# Mutational analysis of a minibinder against a DUF1896 protein

The target is a DUF1896 domain-containing protein from Bacteroidota.

Target sequence: MQQILREKLWDYIVSHNPELILGLQDEFSVKSYLTEKVSAVSQLIEAMKAERKPPYIIEEACLQAMTAELRPSRFLYIREIFEEEFPVQFEALQESGTLTYEIINLIRECQPLFGELGFRENGEYGFLRYAVIAQIDEYLK

Starting minibinder sequence: DDDDDDEDDEGLSPSERRKRRRMKRALPIALFIHSVLISLFGPNAFPDLIQEFKSFLPAYLKVNN

Structure prediction before any mutation:
Amino acid sequence: MQQILREKLWDYIVSHNPELILGLQDEFSVKSYLTEKVSAVSQLIEAMKAERKPPYIIEEACLQAMTAELRPSRFLYIREIFEEEFPVQFEALQESGTLTYEIINLIRECQPLFGELGFRENGEYGFLRYAVIAQIDEYLK
Amino acid sequence: DDDDDDEDDEGLSPSERRKRRRMKRALPIALFIHSVLISLFGPNAFPDLIQEFKSFLPAYLKVNN
Repeated sequence: MQQILREKLWDYIVSHNPELILGLQDEFSVKSYLTEKVSAVSQLIEAMKAERKPPYIIEEACLQAMTAELRPSRFLYIREIFEEEFPVQFEALQESGTLTYEIINLIRECQPLFGELGFRENGEYGFLRYAVIAQIDEYLK
Repeated sequence: DDDDDDEDDEGLSPSERRKRRRMKRALPIALFIHSVLISLFGPNAFPDLIQEFKSFLPAYLKVNN
């Protein structure tokens, strides 16, 4: 279960919050983060095993618990706008294999916008969307 | 930002300079993520990410050579 959860957490982070990997700065810190988050759900795993839950249900519950602090995703928000508003450039970056890395750079440039305009599950995003579109456009110039 | 754009390459179009600059910023990110992946999980655990890096490096070298 432990190795499966580390792999699932890695896959989730790369897909939803790859900038976190950069923020951890080195391989040891990444390994420590994954190991610590998986360790933190050990009691949940044992409780659900005692309830005889099937493994895939336990894994999903653990993944939701380990990733709660990572939502909402700034990476996916920017990625979605990029795909919707700049589809030609989006496809080109996907084909060259650079899309993930360029969006990570964009997150740094959008960081003041998320703080100033807010980025929460309950938030109104109208002005934020405009600002992100403008930031992507400037980045691509 | 403007000074960096002008100083990077004299013979490149504005479009080519922007692409080169973006690729230069992307390379250390790609190298770090890829190296962590291989170290923690081995080269076969996430083949789509490995393929992404294999596509990136030749594209980077074309733009920056």

All structures and binding effects described here come from computation rather than experiment.

## 1. I29Q and L37A

The first mutant, I29Q with L37A, is predicted to bind more tightly than the starting design. Both sites lie in the binder's first helix. Ile29 rests against target Leu22, Tyr101 and Ile104, and glutamine keeps the first two, while Ala37 reaches target Trp10 as leucine did. Neither site appears to need a large hydrophobic side chain, although their contributions cannot be separated here. This mutant becomes the incumbent, the design on which further mutations are made.

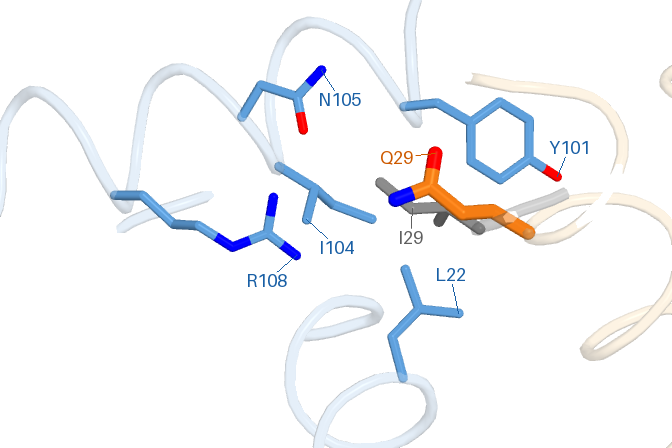
Binder mutation I29Q, with the old side chain in gray, the new in orange, and target residues including Leu22, Tyr101 and Ile104 in blue. Each close-up shows one of several predicted models, with close polar atoms joined by dashes; the description keeps to bonds found in a majority of the models.

## 2. A26M and L49Q

With A26M and L49Q, predicted affinity increases. In the first helix, Ala26 touches only target Tyr101, whereas the longer methionine also reaches Glu102. In the second helix, Leu49 only grazes target Trp10 and Val14, whereas glutamine hydrogen-bonds to the former and lies against the latter. Either change could account for the gain, and both are carried forward.

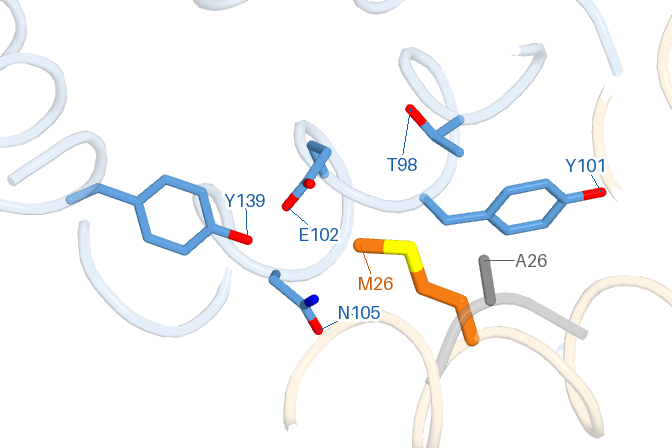
A26M with target Thr98, Tyr101, Glu102, Asn105 and Tyr139.

## 3. R22Q and E52L

Combining R22Q with E52L gives a far poorer predicted binder, with no reliable model of the complex. In the incumbent, Arg22 in the first helix forms a salt bridge with target Glu102 and a hydrogen bond with Tyr139, while binder Glu52 in the second helix hydrogen-bonds to target Thr100. Glutamine lacks the charge and leucine the polar group that these roles call for, so either mutation may be responsible.

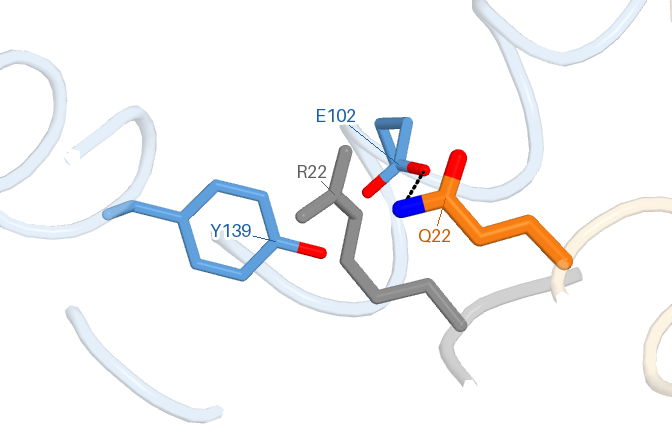
R22Q with target Glu102 and Tyr139.

## 4. Q29I

The reversion Q29I is predicted to bind more weakly than the incumbent. Isoleucine keeps target Leu22 but exchanges Tyr101 for Ile104, and elsewhere binder Arg22 loses its hydrogen bond to target Tyr139. This single mutation shows that the predictions prefer glutamine here, perhaps because a flexible polar side chain sits more comfortably beside the tyrosine than a branched one. Gln29 stays.

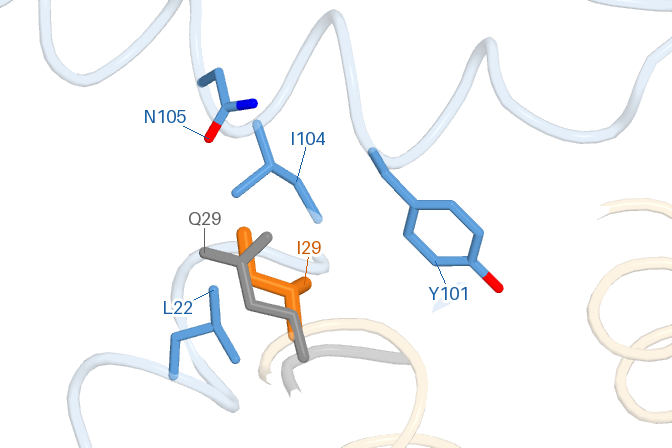
Q29I with target Leu22, Tyr101, Ile104 and Asn105.

## 5. S39R and F46Y

For the mutant carrying S39R and F46Y, predicted affinity decreases sharply, and the binder cannot be placed with confidence. The incumbent's Ser39, in the first helix, hydrogen-bonds to target Glu27, and its Phe46, in the loop between the helices, lies against target Glu7, Trp10 and Asp11. Arginine could in principle pair with the glutamate but may be too long, and the tyrosine hydroxyl may crowd the loop's site. Neither is adopted.

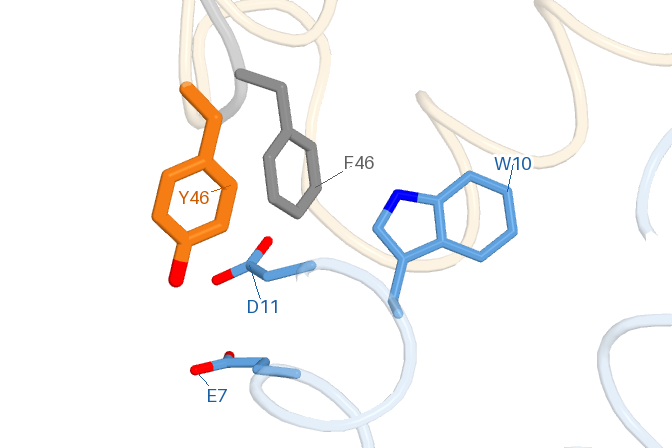
F46Y with target Glu7, Trp10 and Asp11.

## 6. S55N

S55N, in the second helix, yields a better predicted binder and joins the incumbent. Serine and asparagine both sit against target Ser96, near the end of a target helix. An amide offers more reach and more hydrogen-bonding groups than a hydroxyl, but no new interaction appears, so the contacts leave the gain unexplained.

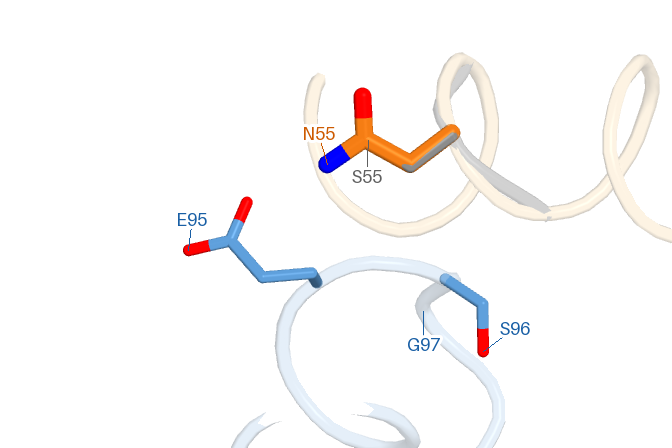
S55N with target Glu95, Ser96 and Gly97.

## 7. Q49L and K62A

Together, Q49L and K62A leave predicted affinity about the same. The incumbent's Gln49 hydrogen-bonds to target Trp10 and Asp11 and touches Val14, while leucine merely brushes Trp10 and Val14. Binder position 62, late in the second helix, has no lasting target contact in either form. The glutamine's hydrogen bonds may therefore be worth little on balance, unless K62A offsets their loss. The incumbent is retained.

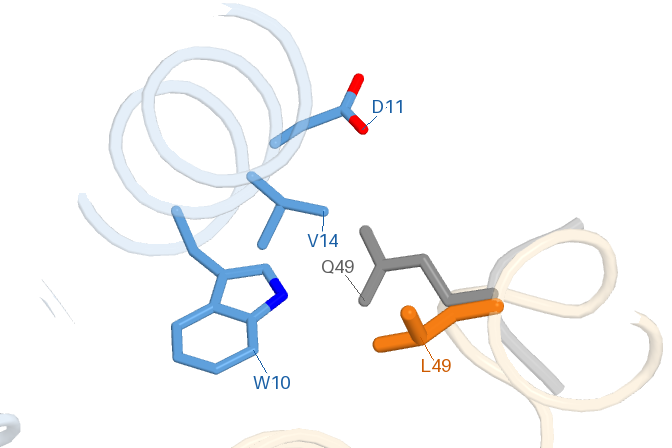
Q49L with target Trp10, Asp11 and Val14.

## 8. A30T and E52K

A mutant with A30T and E52K is predicted to bind much more weakly. In the first helix, Thr30 preserves the alanine's contact with target Tyr101 and adds a hydrogen bond to it. Binder Lys52, however, gives up the glutamate's contact with target Gly97 and its hydrogen bond to Thr100. That loss could be the cause, as could a branched side chain in a space suited to alanine. Both mutations are discarded.

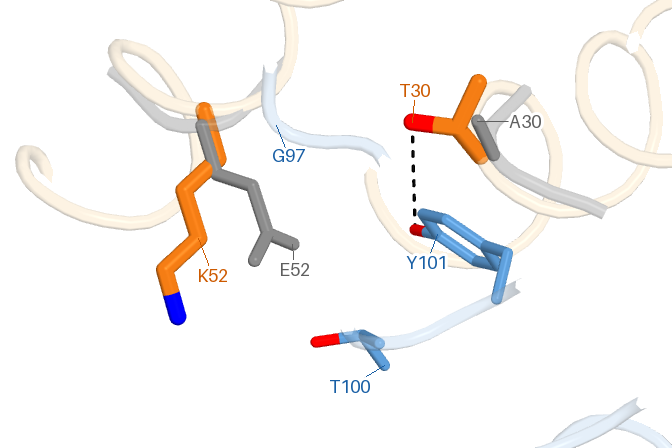
E52K and A30T with target Gly97, Thr100 and Tyr101.

## 9. Q49N

Q49N alone makes a far poorer predicted binder. Asparagine, one methylene shorter than glutamine, hydrogen-bonds to target Ser15 instead of Trp10 and Asp11. The interface also rearranges: binder Phe46 leaves target Glu7 and Trp10, while binder Pro47 and Ile50 meet target Asp11 and Val14, respectively. Since leucine is tolerated without the glutamine's hydrogen bonds, the damage probably reflects the shorter amide favoring a shifted pose.

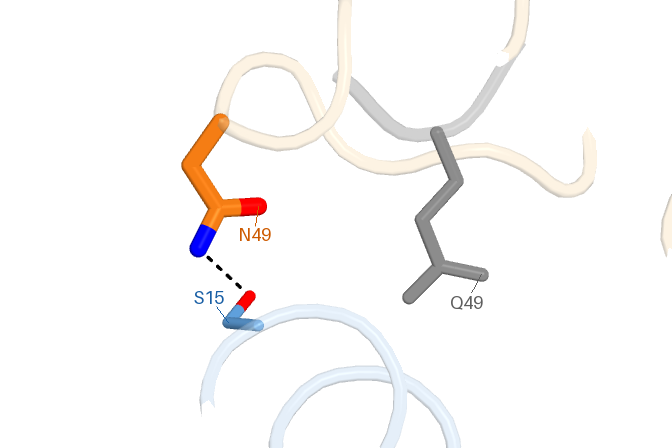
Q49N with target Ser15, the old binder superimposed on the new pose.

## 10. F41Y and F56D

Predicted affinity decreases greatly when F41Y is paired with F56D, and no dependable pose emerges. The incumbent's Phe41 closes the first helix and nestles among target Arg6, Glu7, Trp10 and Leu34, where an added hydroxyl may be hard to bury. Its Phe56, in the second helix, covers target Gly97 and Thr98, a role for which a small, charged aspartate seems ill suited. Both phenylalanines stay.

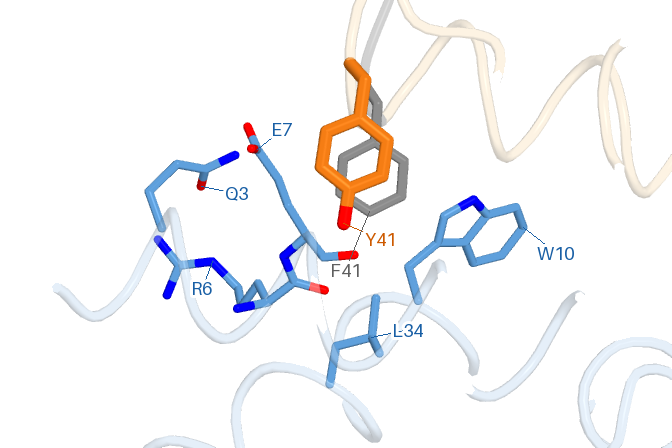
F41Y with target Gln3, Arg6, Glu7, Trp10 and Leu34.

## 11. E52R

The E52R mutant is predicted to bind about as tightly as the incumbent, which it does not replace. Arginine loses the hydrogen bond to target Thr100 and only skims Val14 and Gly97. Evidently neither that bond nor the negative charge is essential. This shifts suspicion toward R22Q and A30T in mutants 3 and 8, although leucine and lysine need not behave like arginine.

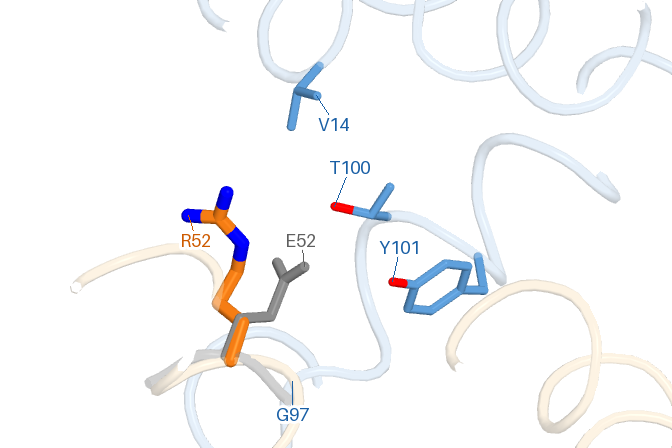
E52R with target Val14, Gly97, Thr100 and Tyr101.

## 12. S39Y and Q49W

S39Y and Q49W together produce a much poorer predicted binder. Binder Tyr39 trades the serine's hydrogen bond for packing against target Glu27, Phe28 and Lys31. Binder Trp49 abandons target Trp10 and Asp11, bonding to the Val14 backbone and reaching Thr100. Meanwhile, binder Leu40 and Phe46 lose target Glu27 and Glu7, respectively, which suggests that the bulky rings make their new contacts at the expense of the existing fit.

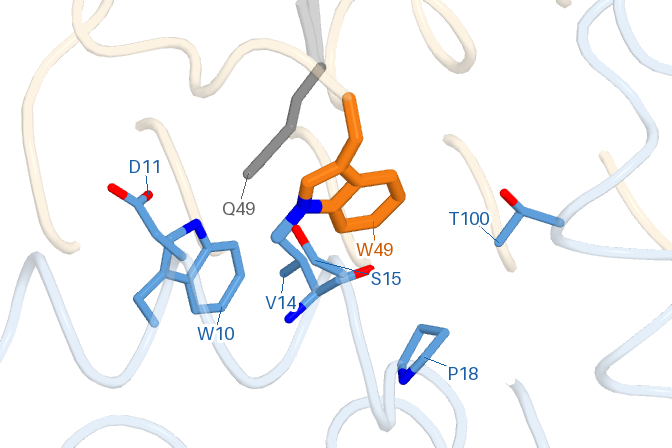
Q49W with target residues including Trp10, Asp11, Val14 and Thr100.

## 13. M23T

With M23T, in the first helix, predicted affinity decreases. Methionine extends to target Thr98, whereas threonine makes no persistent contact with the target. The simplest reading is that this position needs reach, although threonine's lower helix propensity may add to the cost. Met23 is kept.

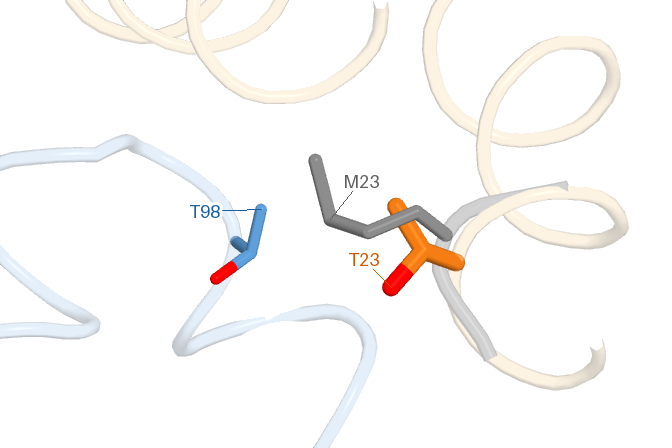
M23T with target Thr98.

## 14. A30G and E52K

The pairing of A30G with E52K is predicted to bind far more weakly, and its placement on the target is uncertain. Glycine removes the methyl group that meets target Tyr101 and tends to destabilize helices. Given the tolerance of arginine at binder position 52, the loss of Ala30 is a plausible cause. However, both mutants at position 30 also carry E52K, so the lysine cannot be excluded.

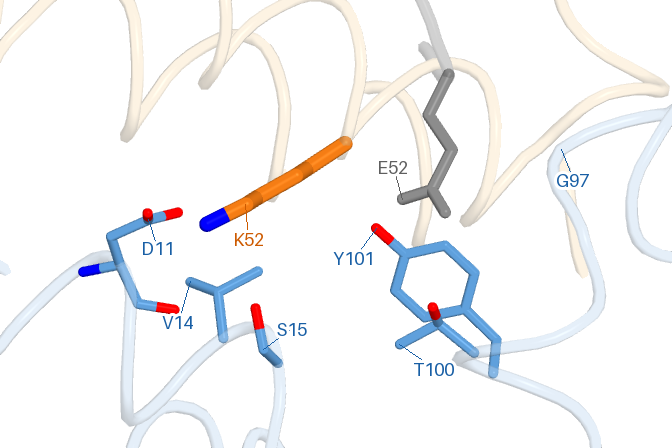
E52K with target residues including Val14, Gly97 and Thr100, the mutant overlaid on the earlier design's pose.

## 15. R18Y and F41I

Introducing R18Y and F41I decreases predicted affinity by a wide margin. In the first helix, Arg18 hydrogen-bonds to the backbone of target Lys141, whereas tyrosine makes only glancing contact with target Asn105, Glu109 and Tyr139. Binder Ile41 retains target Glu7 but loses Arg6, Trp10 and Leu34, and binder Leu40 shifts onto the last two. Isoleucine seems unable to fill the ring's space, though either mutation could contribute to the decline.

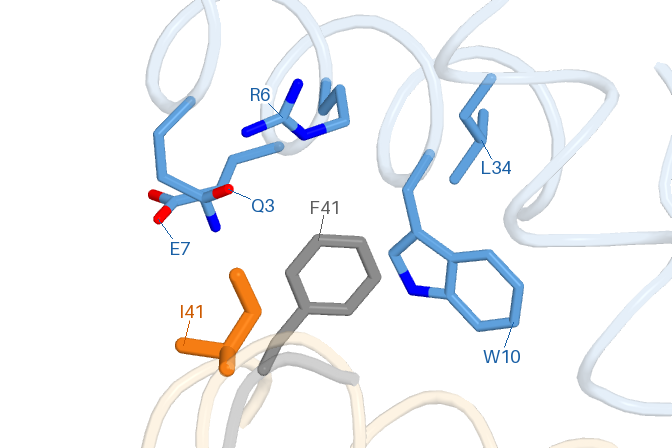
F41I with target Gln3, Arg6, Glu7, Trp10 and Leu34.

## 16. F46H and Q49R

The mutant bearing F46H and Q49R is a far poorer predicted binder, for which no convincing complex is obtained. In the incumbent, both positions contact target Trp10 and Asp11. Histidine is smaller and more polar than phenylalanine and may cover the tryptophan less well. Arginine complements the aspartate in charge but may not fit where glutamine does.

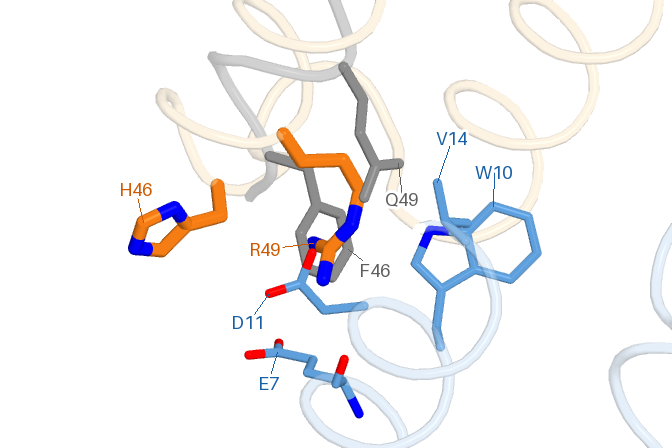
Q49R and F46H with target Glu7, Trp10, Asp11 and Val14, the mutant overlaid on the earlier design's pose.

## 17. F46Y

On its own, F46Y is predicted to bind much more weakly. Tyrosine keeps the ring's contacts with target Glu7, Trp10 and Asp11 and adds a hydrogen bond to the Glu7 backbone. Yet binder Met23, Leu40 and Phe41 lose target Thr98, Glu27 and Leu34, respectively, so accommodating the hydroxyl appears to disturb packing across the interface. F46Y could thus suffice to explain mutant 5, leaving the effect of S39R unknown.

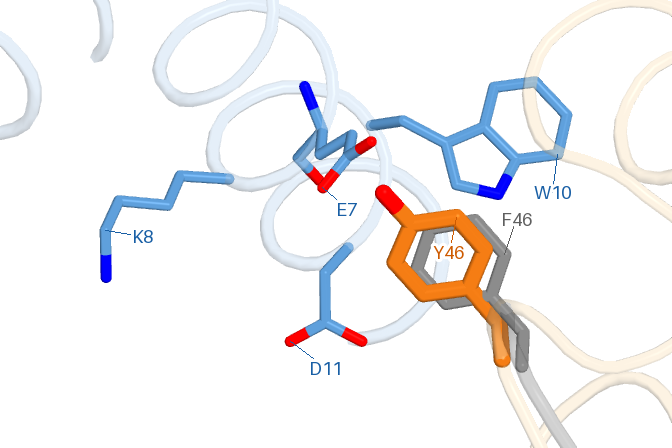
F46Y with target Glu7, Lys8, Trp10 and Asp11.

## 18. P58A and L61N

P58A with L61N is predicted to bind more tightly, and both mutations are adopted. Neither position, both in the second helix, touches the target consistently before or after, so contacts do not explain the result. Proline lacks a backbone amide hydrogen, and replacing it with alanine may steady the helix, but that effect cannot be separated from L61N.

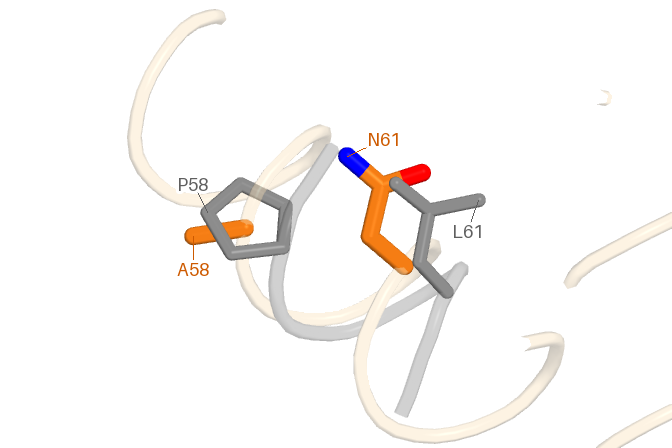
P58A and L61N, with no target residue near enough to be drawn.

## The final design and what the target favors

The best design carries A26M, I29Q, L37A, L49Q, S55N, P58A and L61N. It is predicted to bind far more tightly than the starting design, and its interface is modelled with confidence.

Final sequence: DDDDDDEDDEGLSPSERRKRRRMKRMLPQALFIHSVAISLFGPNAFPDQIQEFKNFLAAYNKVNN

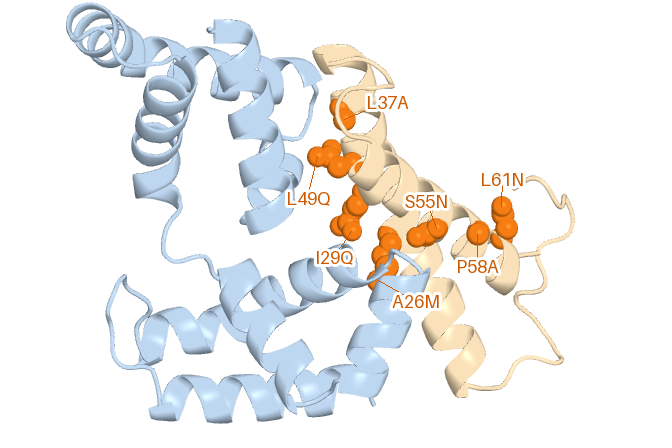
The final complex, with the target in pale blue, the binder in pale orange and side chains that differ from the start as orange spheres.

The predictions favor a nonpolar cluster around target Trp10, formed by binder Ile33, Val36, Ala37, Phe41 and Phe46 and flanked by Phe32 and Leu40. Phenylalanine is clearly preferred to tyrosine at 46 and appears preferable at 41, although that evidence comes from double mutants. Positions 32, 33, 36 and 40 are supported by modelled contacts alone.

Around target Thr98, Tyr101 and Glu102, single mutations favor methionine over threonine at binder position 23 and glutamine over isoleucine at 29. Beside target Ser96, they favor asparagine over serine at 55. The best design completes this patch with a charged Arg22, a long Met26, a small Ala30 and an aromatic Phe56, none tested alone. Binder position 49 accepts glutamine and apparently leucine, and 52 accepts glutamate or arginine.

The predictions argue against asparagine at 49 and, less directly, against bulky side chains at 39 and 49 or loss of the charge at 22. Above all, they favor preserving the packing around target Trp10 over adding a hydrogen bond or a larger ring that disturbs the fit.